# Fitting a minibinder to GreA

The starting binder covers a helical surface of the transcription elongation factor GreA, where leucine and phenylalanine lie among charged side chains, many of them glutamates. It is a helical protein of 83 residues and meets this surface mainly through its third helix.

Target sequence: MPANYITREGLGKLKNELEELKTTKRQEIAEKLQRSIAFGDLSENAEYQEAKEEQAFLEGRISELEDAVESAIIIDTNSNSHGVRVVSLGSKIVIEPTNPAGPKTTFIIVGSEEAAPSEGRISNASPIGMVLLGHKEGEMVSAKTPGGVRNYKILKIE

Starting binder: SRPARLRELVREMREVRAELRALAAADKDDPEVRRRARRAIRRGRRLAREAERLLERGDVGRFEHDLRFGVWMIDRLIARIEQ

Predicted complex (target, then binder):
């Protein structure tokens, strides 16, 4: 499942919507279904059919929101705490491998469909891209790779 | 007022859904059914676009679910008629 980049406020709104759907709306629709059951032949009951369609829609929406909340990565996009830039989609960054040590490398963080690692464009969903998002200049990050844990220092966010 | 318009929009969307559902089950070769379907589809699309605009603005309060479901259901019923 791809990473979902969202602000703290946006995640709060998703969680609030999810809670209302799971508690209040689910019960309201269940009551609609129960009221419609009194009509006998349920397969021909338009009220029952519509309530079942509404229930399917609700559960689909709940599933979408649960996935979004579960996969969310909080990022501050435009106004960092204390005015400091953070790595985000579209950021051009200079990083330095520190364990094992290696040469400085410049990457641009892009969506998965735009990735071209040989051209310096890394996916926000890659192991390195995922750990870089939301971090500031000077911070150290660790990425799990098949070859082991790799450490990097963020030297500059352009 | 905005709460009154939201309530009326939900009501209108329910009306057009009922009509679209009836037309989806009707004889498509009947010229009158085709004429009614064209009118109902235009109305349904207009109401769905209005609901989408209000949802994008936010602040739809307790009507949020009804608007979202209405848009979804109108789109499905129109697709059934046009297939």
């Amino acid at each position: 499942m791809p990473a979902n980049y969202i602000t703290r406020e946006g995640l709060g709104k998703l969680k609030n919507e999810l809670e209302e759907l799971k508690t209040t709306k689910r019960q309201e629709i269940a009551e609609k279904l129960q009221r419609s059951i009194a009509f006998g032949d349920l397969s021909e009951n338009a009220e029952y059919q519509e309530a079942k369609e509404e229930q399917a829609f609700l559960e689909g929406r709940i599933s979408e929101l649960e996935d979004a909340v579960e996969s969310a990565i909080i990022i501050d996009t435009n106004s960092n705490s204390h005015g400091v830039r953070v790595v985000s989609l579209g950021s051009k960054i200079v990083i330095e491998p520190t364990n094992p040590a290696g040469p400085k490398t410049t990457f641009i963080i892009v969506g998965s469909e735009e990735a071209a690692p040989s051209e310096g464009r890394i996916s926000n969903a890659s192991p390195i891209g995922m750990v870089l998002l939301g971090h500031k200049e000077g911070e150290m990050v660790s990425a799990k790779t098949p070859g082991g844990v790799r450490n990097y220092k963020i030297l500059k966010i352009e | 007022s905005r709460p009154a318009r939201l309530r009326e929009l939900v009501r209108e969307m329910r009306e057009v859904r009922a009509e679209l559902r009836a037309l989806a089950a009707a004889d498509k070769d009947d010229p009158e059914v085709r004429r009614r379907a064209r009118r109902a589809i235009r109305r349904g699309r207009r109401l769905a676009r209005e609901a989408e605009r209000l949802l994008e603005r936010g602040d739809v309060g307790r009507f949020e679910h009804d608007l979202r479901f209405g848009v979804w259901m109108i789109d499905r019923l129109i697709a059934r008629i046009e297939q």

All structures here are computed, and the effect of each change is inferred from a predicted interface rather than measured. Every change is to the binder, and each candidate is built from and compared with the best design so far.

## 1. Arg21 to His

Arg21, in helix 1, forms a salt bridge with target Glu53. Does changing it to His help or hurt?

It hurts predicted binding. His21 has no steady target contact, and the binder sits differently. Histidine, shorter and mostly uncharged, probably cannot replace the bridge.

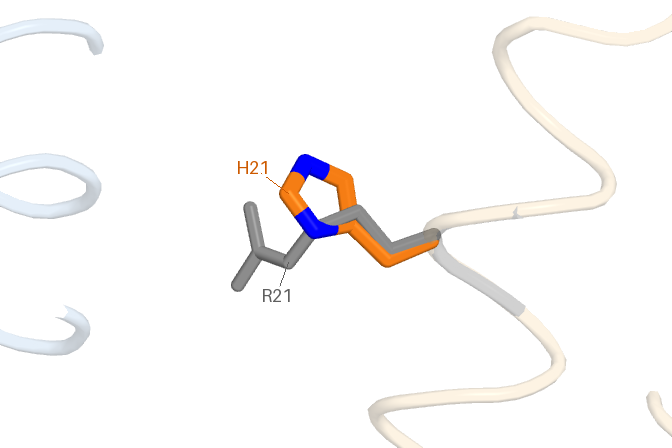
Arg21 to His, with the old binder overlaid on the new pose, the old side chain gray and the new one orange; target residues, blue in close-ups, are too distant to appear. The close-ups each come from a single predicted structure, whose polar contacts are dashed; the discussion ignores those that don't recur across predictions.

## 2. Arg21 to Ala, Arg68 to Val, Phe69 to Ile

Arg21 pairs with target Glu53. In helix 3, Arg68 lies against target Phe57 and Arg61, and Phe69 against target Glu50, Glu53, Glu54 and Phe57. Does binding rise after these changes?

No, it is predicted to fall sharply, and the binder cannot be placed reliably. Several interface side chains shrink at once, so none can be singled out.

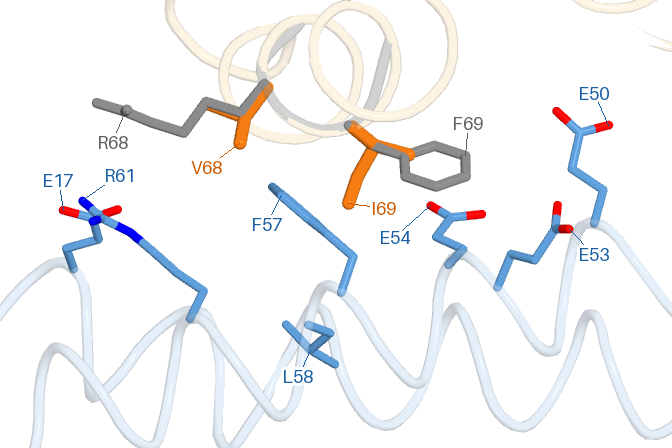
Phe69 to Ile and Arg68 to Val, overlaid on the earlier pose near target Glu50, Glu53, Glu54, Phe57 and Arg61.

## 3. His65 to Phe

His65, in helix 3, touches target Lys25, Phe57 and Leu58 and hydrogen-bonds to Glu54. What does Phe here do to binding?

It strengthens predicted binding and is carried forward. Phe65 loses the hydrogen bond but keeps those neighbours and adds target Leu21 and Ile29. This largely greasy site seems to suit a larger, nonpolar ring.

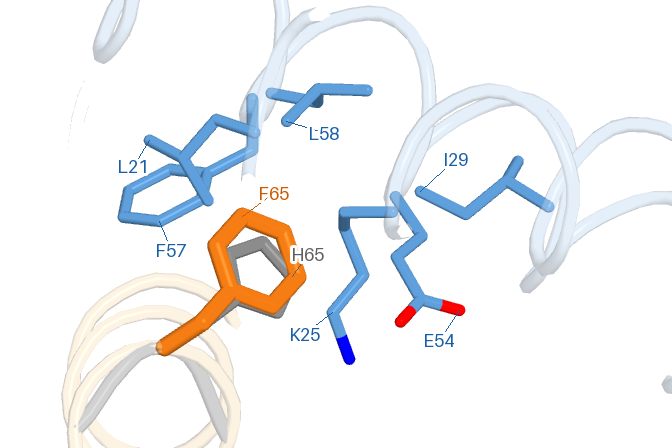
His65 to Phe, overlaid in the new pose among target Leu21, Lys25, Ile29, Glu54, Phe57 and Leu58.

## 4. Phe69 to Ile

Phe69 rests against target Glu50, Glu53, Glu54 and Phe57. Does the Ile variant lose affinity?

Yes, a large loss is predicted. Ile69 reaches only target Glu54 and Phe57, and binder Phe65 loses touch with Glu54. A new salt bridge from binder Arg17 to that glutamate does not compensate. A short, branched side chain probably covers too little of the target helix.

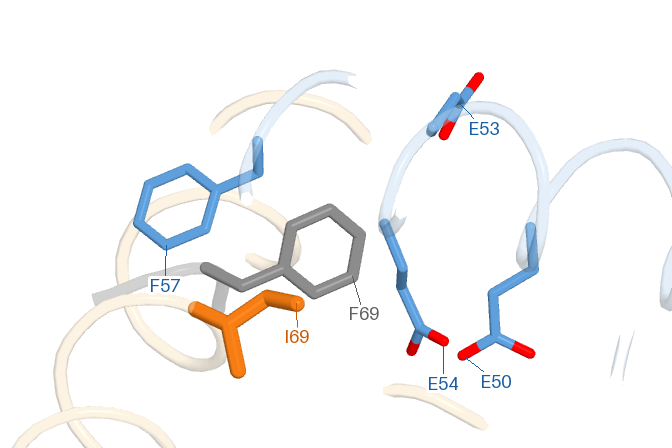
Phe69 to Ile beside target Glu50, Glu53, Glu54 and Phe57.

## 5. Phe65 to Met

Phe65 sits among target Leu21, Lys25, Ile29, Glu54, Phe57 and Leu58. What happens to binding in the Met variant?

It is expected to go down. Met65 gains target Arg61 but loses Lys25, Ile29 and Glu54. Being nonpolar is apparently not enough, and the ring's breadth and rigidity may matter too.

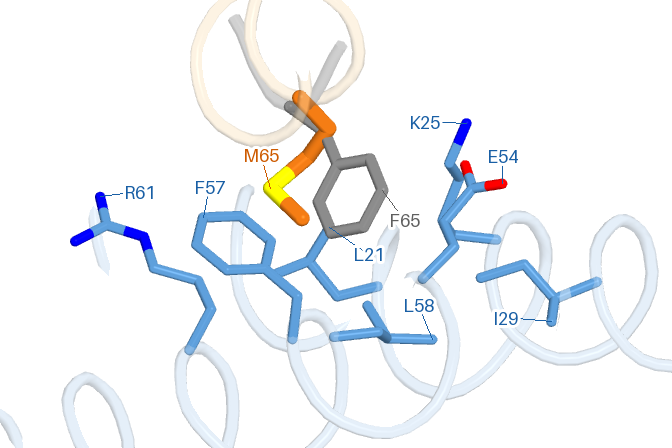
Phe65 to Met among target Leu21, Lys25, Ile29, Phe57, Leu58 and Arg61.

## 6. Arg68 to Ile

Arg68 touches target Phe57 and Arg61, close to the latter's positive charge. Does changing it to Ile help or hurt?

It hurts predicted binding badly. The binder adopts another pose, with Ile68 against target Ile128 and Thr145. Arginine's long side chain may support the original arrangement despite the like charge nearby.

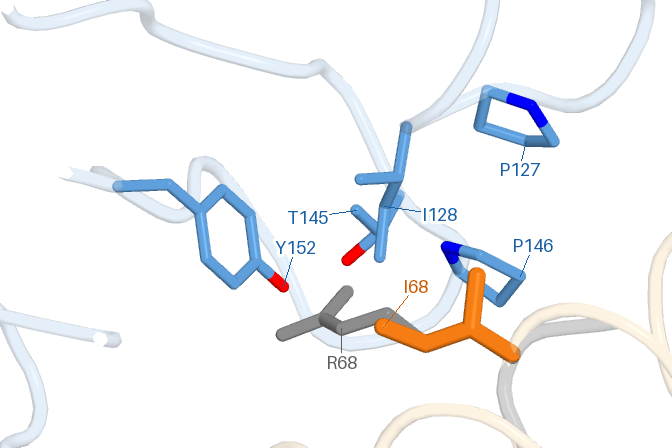
Arg68 to Ile, overlaid in the new pose near target Pro127, Ile128, Thr145, Pro146 and Tyr152.

## 7. Arg21 to Lys, Arg57 to Gln, Arg80 to Asn

Arg21 touches target Glu50 and, like Arg80 in helix 3, pairs with target Glu53. Arg57, in helix 2, grazes target Ala115. Does binding rise after these changes?

No, predicted binding falls steeply, and no dependable pose emerges. Disturbed salt bridges are a plausible cause, but this candidate cannot separate the changes.

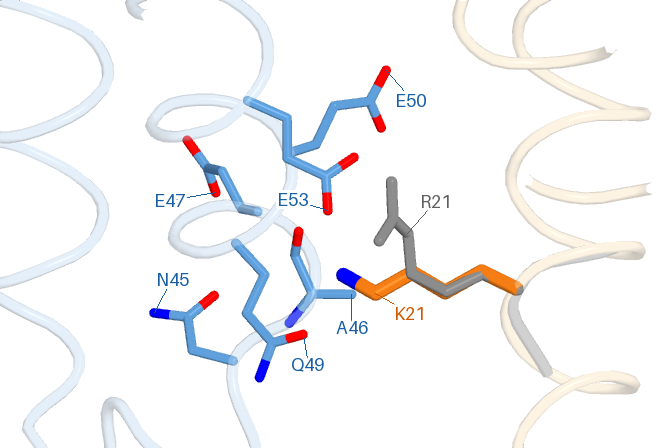
Arg21 to Lys, overlaid on the earlier pose near target Ala46, Glu50 and Glu53.

## 8. Arg68 to Phe

Arg68 lies along target Phe57 and Arg61. What does Phe here do to binding?

It greatly weakens predicted binding. Phe68 keeps target Phe57 and trades Arg61 for Pro146, while binder Arg21, Leu55 and Arg57 gain contacts. These contacts do not explain the loss, though both Ile and Phe now look like poor substitutes for a long, flexible, charged side chain.

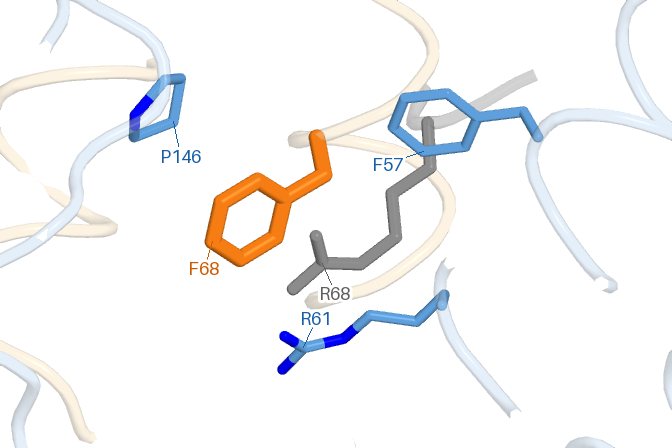
Arg68 to Phe beside target Phe57, Arg61 and Pro146.

## 9. Arg57 to Tyr, Phe65 to Lys, Phe69 to His

Arg57 skims target Ala115, Phe65 occupies the site around target Leu21 and Leu58, and Phe69 spans the target helix from Glu50 to Phe57. What happens to binding in this variant?

It is expected to drop a long way, and the binder's placement is uncertain. Making both phenylalanine positions polar probably spoils their packing, although each change's share is unknown.

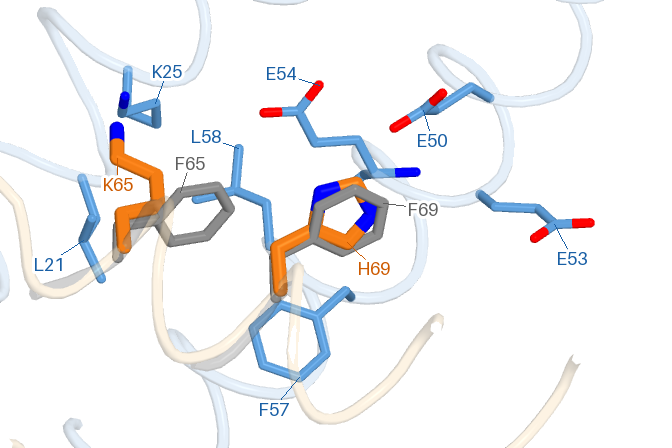
Phe65 to Lys and Phe69 to His, overlaid on the earlier pose near target Leu21, Lys25, Glu54, Phe57 and Leu58.

## 10. Met73 to Arg

Met73, in helix 3, leans on target Glu53. Does changing it to Arg help or hurt?

Neither, in the prediction, so Met stays. Arg73 forms salt bridges with target Glu50 and Glu53, and binder Arg21 gains one with Glu50. However, binder Arg80 loses its bridge to Glu53 and Phe69 its contact with Glu50, so gains and losses may cancel.

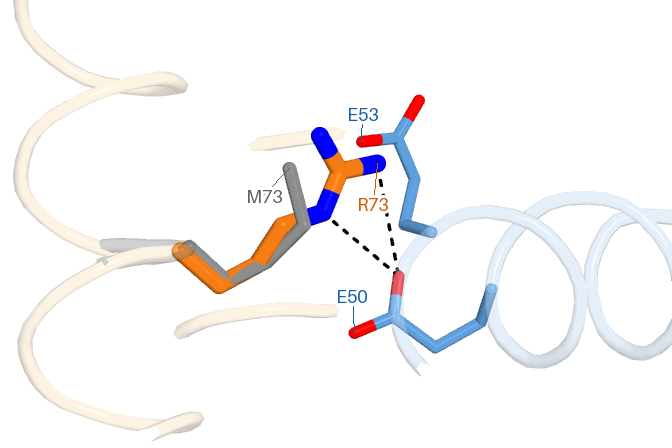
Met73 to Arg beside target Glu50 and Glu53.

## 11. Val16 to Ala, Glu56 to Lys, Arg57 to Leu

Val16 in helix 1 and Glu56 in helix 2 have no steady target contact, and Arg57 only brushes target Ala115. Does binding rise after these changes?

No, predicted binding stays about flat, and the changes are dropped. None of the new side chains engages the target steadily, which probably explains why even a charge reversal matters little.

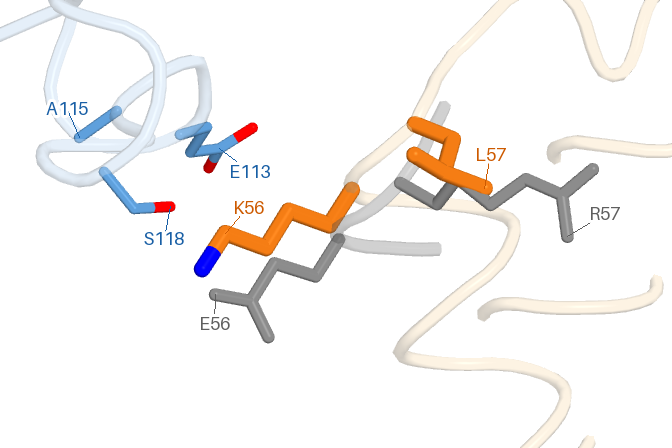
Glu56 to Lys and Arg57 to Leu near target Glu113, Ala115 and Ser118.

## 12. Arg57 to Gln

Arg57 makes only glancing contact with target Ala115. Does the Gln variant lose affinity?

No, predicted affinity is preserved, and the best design so far stands. Gln57 finds no lasting partner. This suggests that the loss in candidate 7 comes from position 21, position 80 or both.

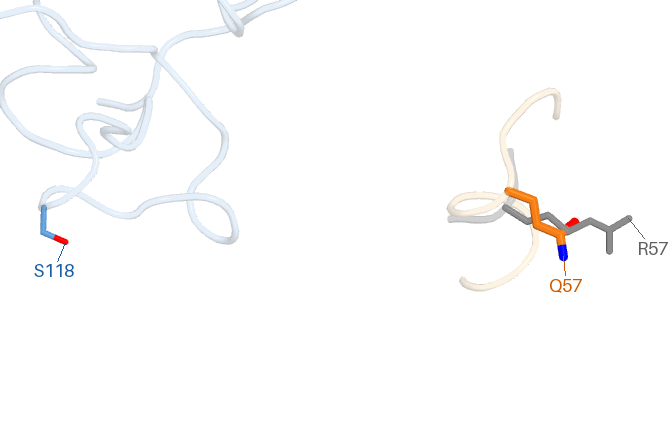
Arg57 to Gln near target Ser118.

## 13. Arg57 to Phe

Arg57 just reaches target Ala115. What happens to binding in the Phe variant?

It is expected to go up, and the change is kept. Binder Phe57 nestles against target Phe107, Pro117, Ile122 and Ile128. Binder Glu52 gains hydrogen bonds to target Thr145 and the Gly147 backbone, and binder Leu55 meets target Pro146. The ring seems to anchor helix 2 on a second nonpolar patch, which neither Gln nor Leu engages.

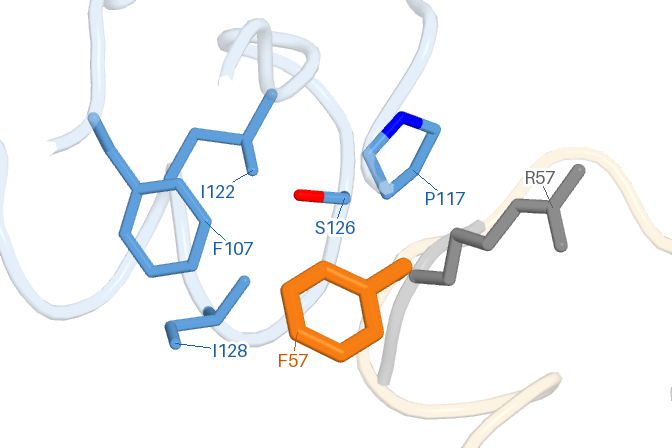
Arg57 to Phe, overlaid in the new pose among target Phe107, Pro117, Ile122, Ser126 and Ile128.

## 14. Glu56 to Lys

Glu56 now rests on target Ile128, with a hydrogen bond between their backbones. It also forms a salt bridge with target Arg150 and a hydrogen bond with Tyr152. What does Lys here do to binding?

It weakens predicted binding. Lys56 keeps only the packing against Ile128. Binder Glu52 loses its hydrogen bonds, though binder Asp59 gains one to target Ser112. A reversal tolerated in candidate 11 is now costly, probably because this position has joined the interface near a positive charge.

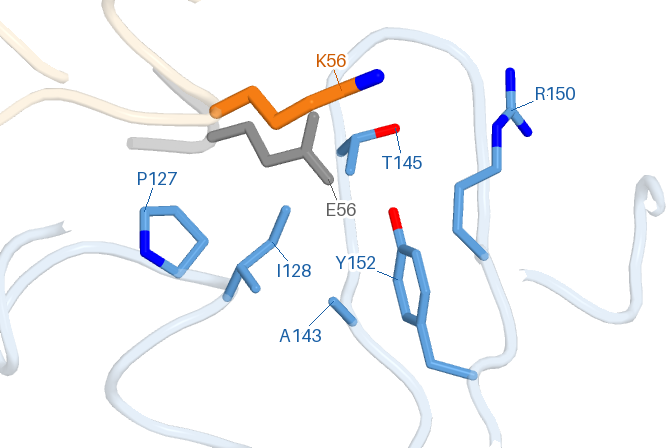
Glu56 to Lys near target Ile128, Thr145, Arg150 and Tyr152.

## 15. Val16 to Ala, Glu56 to Trp, Trp72 to Glu

Val16 has no steady target contact, Glu56 engages target Ile128, Arg150 and Tyr152, and Trp72 in helix 3 touches target Glu53 and Phe57. Does this variant lose affinity?

No, it gains predicted affinity, and all three changes are carried forward. Trp56 gives up the salt bridge but keeps the backbone hydrogen bond and spreads over target Pro127, Ile128, Ala143, Thr145 and Tyr152. Glu72 still touches target Phe57, and Ala16 stays out of contact. The broad tryptophan ring may outweigh the lost polar contacts, but no candidate isolates its effect.

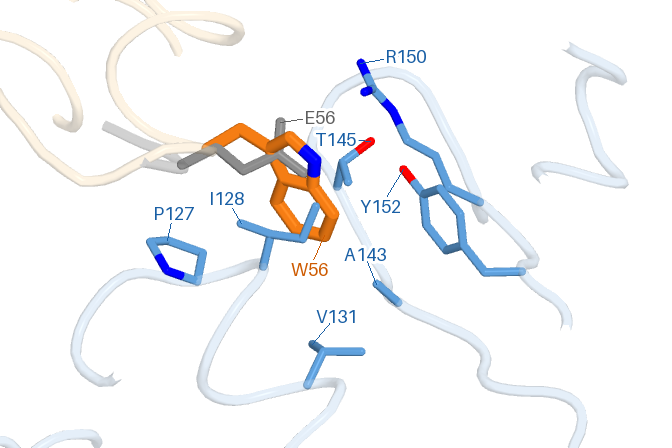
Glu56 to Trp among target Pro127, Ile128, Ala143, Thr145, Arg150 and Tyr152.

## 16. Trp56 to Met, Phe57 to Asp, Arg68 to Trp

Binder Trp56 and Phe57 cover the patch around target Ile128, while Arg68 touches target Phe57 and Arg61. Do these changes help or hurt?

They hurt predicted binding severely. Met56 and Asp57 only skim the target, and Trp68 meets target Phe57, Pro127, Thr145 and Pro146. Lost aromatic packing from helix 2 is a likely cause, but replacing Arg68 could also contribute.

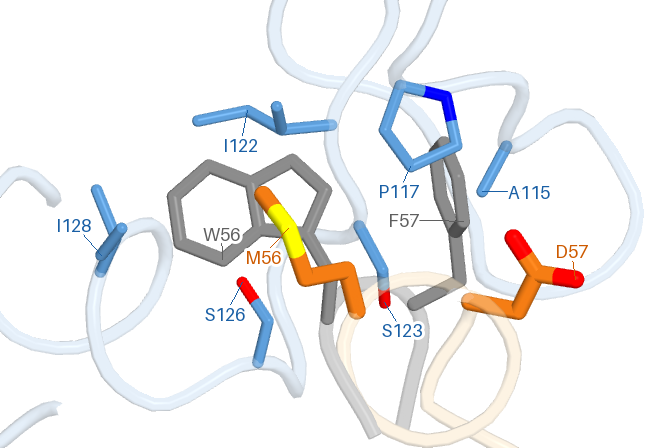
Trp56 to Met and Phe57 to Asp, overlaid in the new pose near target Ala115, Pro117, Ser123 and Ile128.

## What GreA wants from a binder

The best design overall is candidate 15, predicted to bind far better than the start. It carries Val16 to Ala, Glu56 to Trp, Arg57 to Phe, His65 to Phe and Trp72 to Glu.

Final binder: SRPARLRELVREMREARAELRALAAADKDDPEVRRRARRAIRRGRRLAREAERLLWFGDVGRFEFDLRFGVEMIDRLIARIEQ

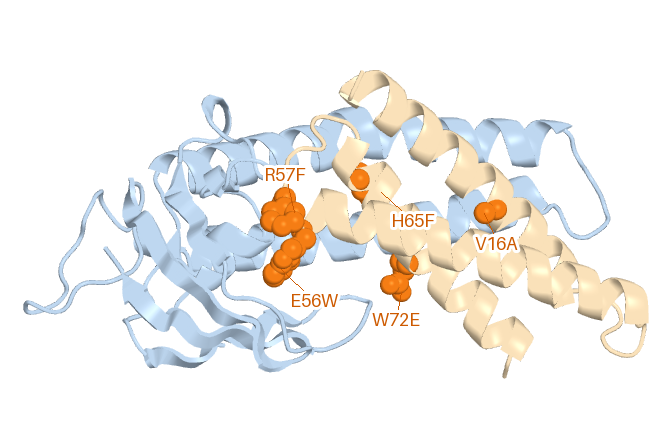
The final complex, with the target pale blue, the binder pale orange and side chains that differ from the start as orange spheres.

The predictions favour aromatic rings on two target surfaces. On the target's helices, binder Phe65 covers the site around Leu21, Ile29 and Leu58, while binder Phe69 lies along the stretch from Glu50 to Phe57. Around target Ile128, they favour Phe at binder position 57 and, less certainly, Trp at 56. They also favour keeping binder Arg21, which reaches target Glu53, and binder Arg68, despite its positive neighbour.

They argue against trading the rings at binder positions 65 and 69 for slimmer or polar side chains, shortening Arg21, placing nonpolar residues at 68, or putting Lys at 56 once it lies near target Arg150. Extra salt bridges from binder position 73 bring no predicted gain.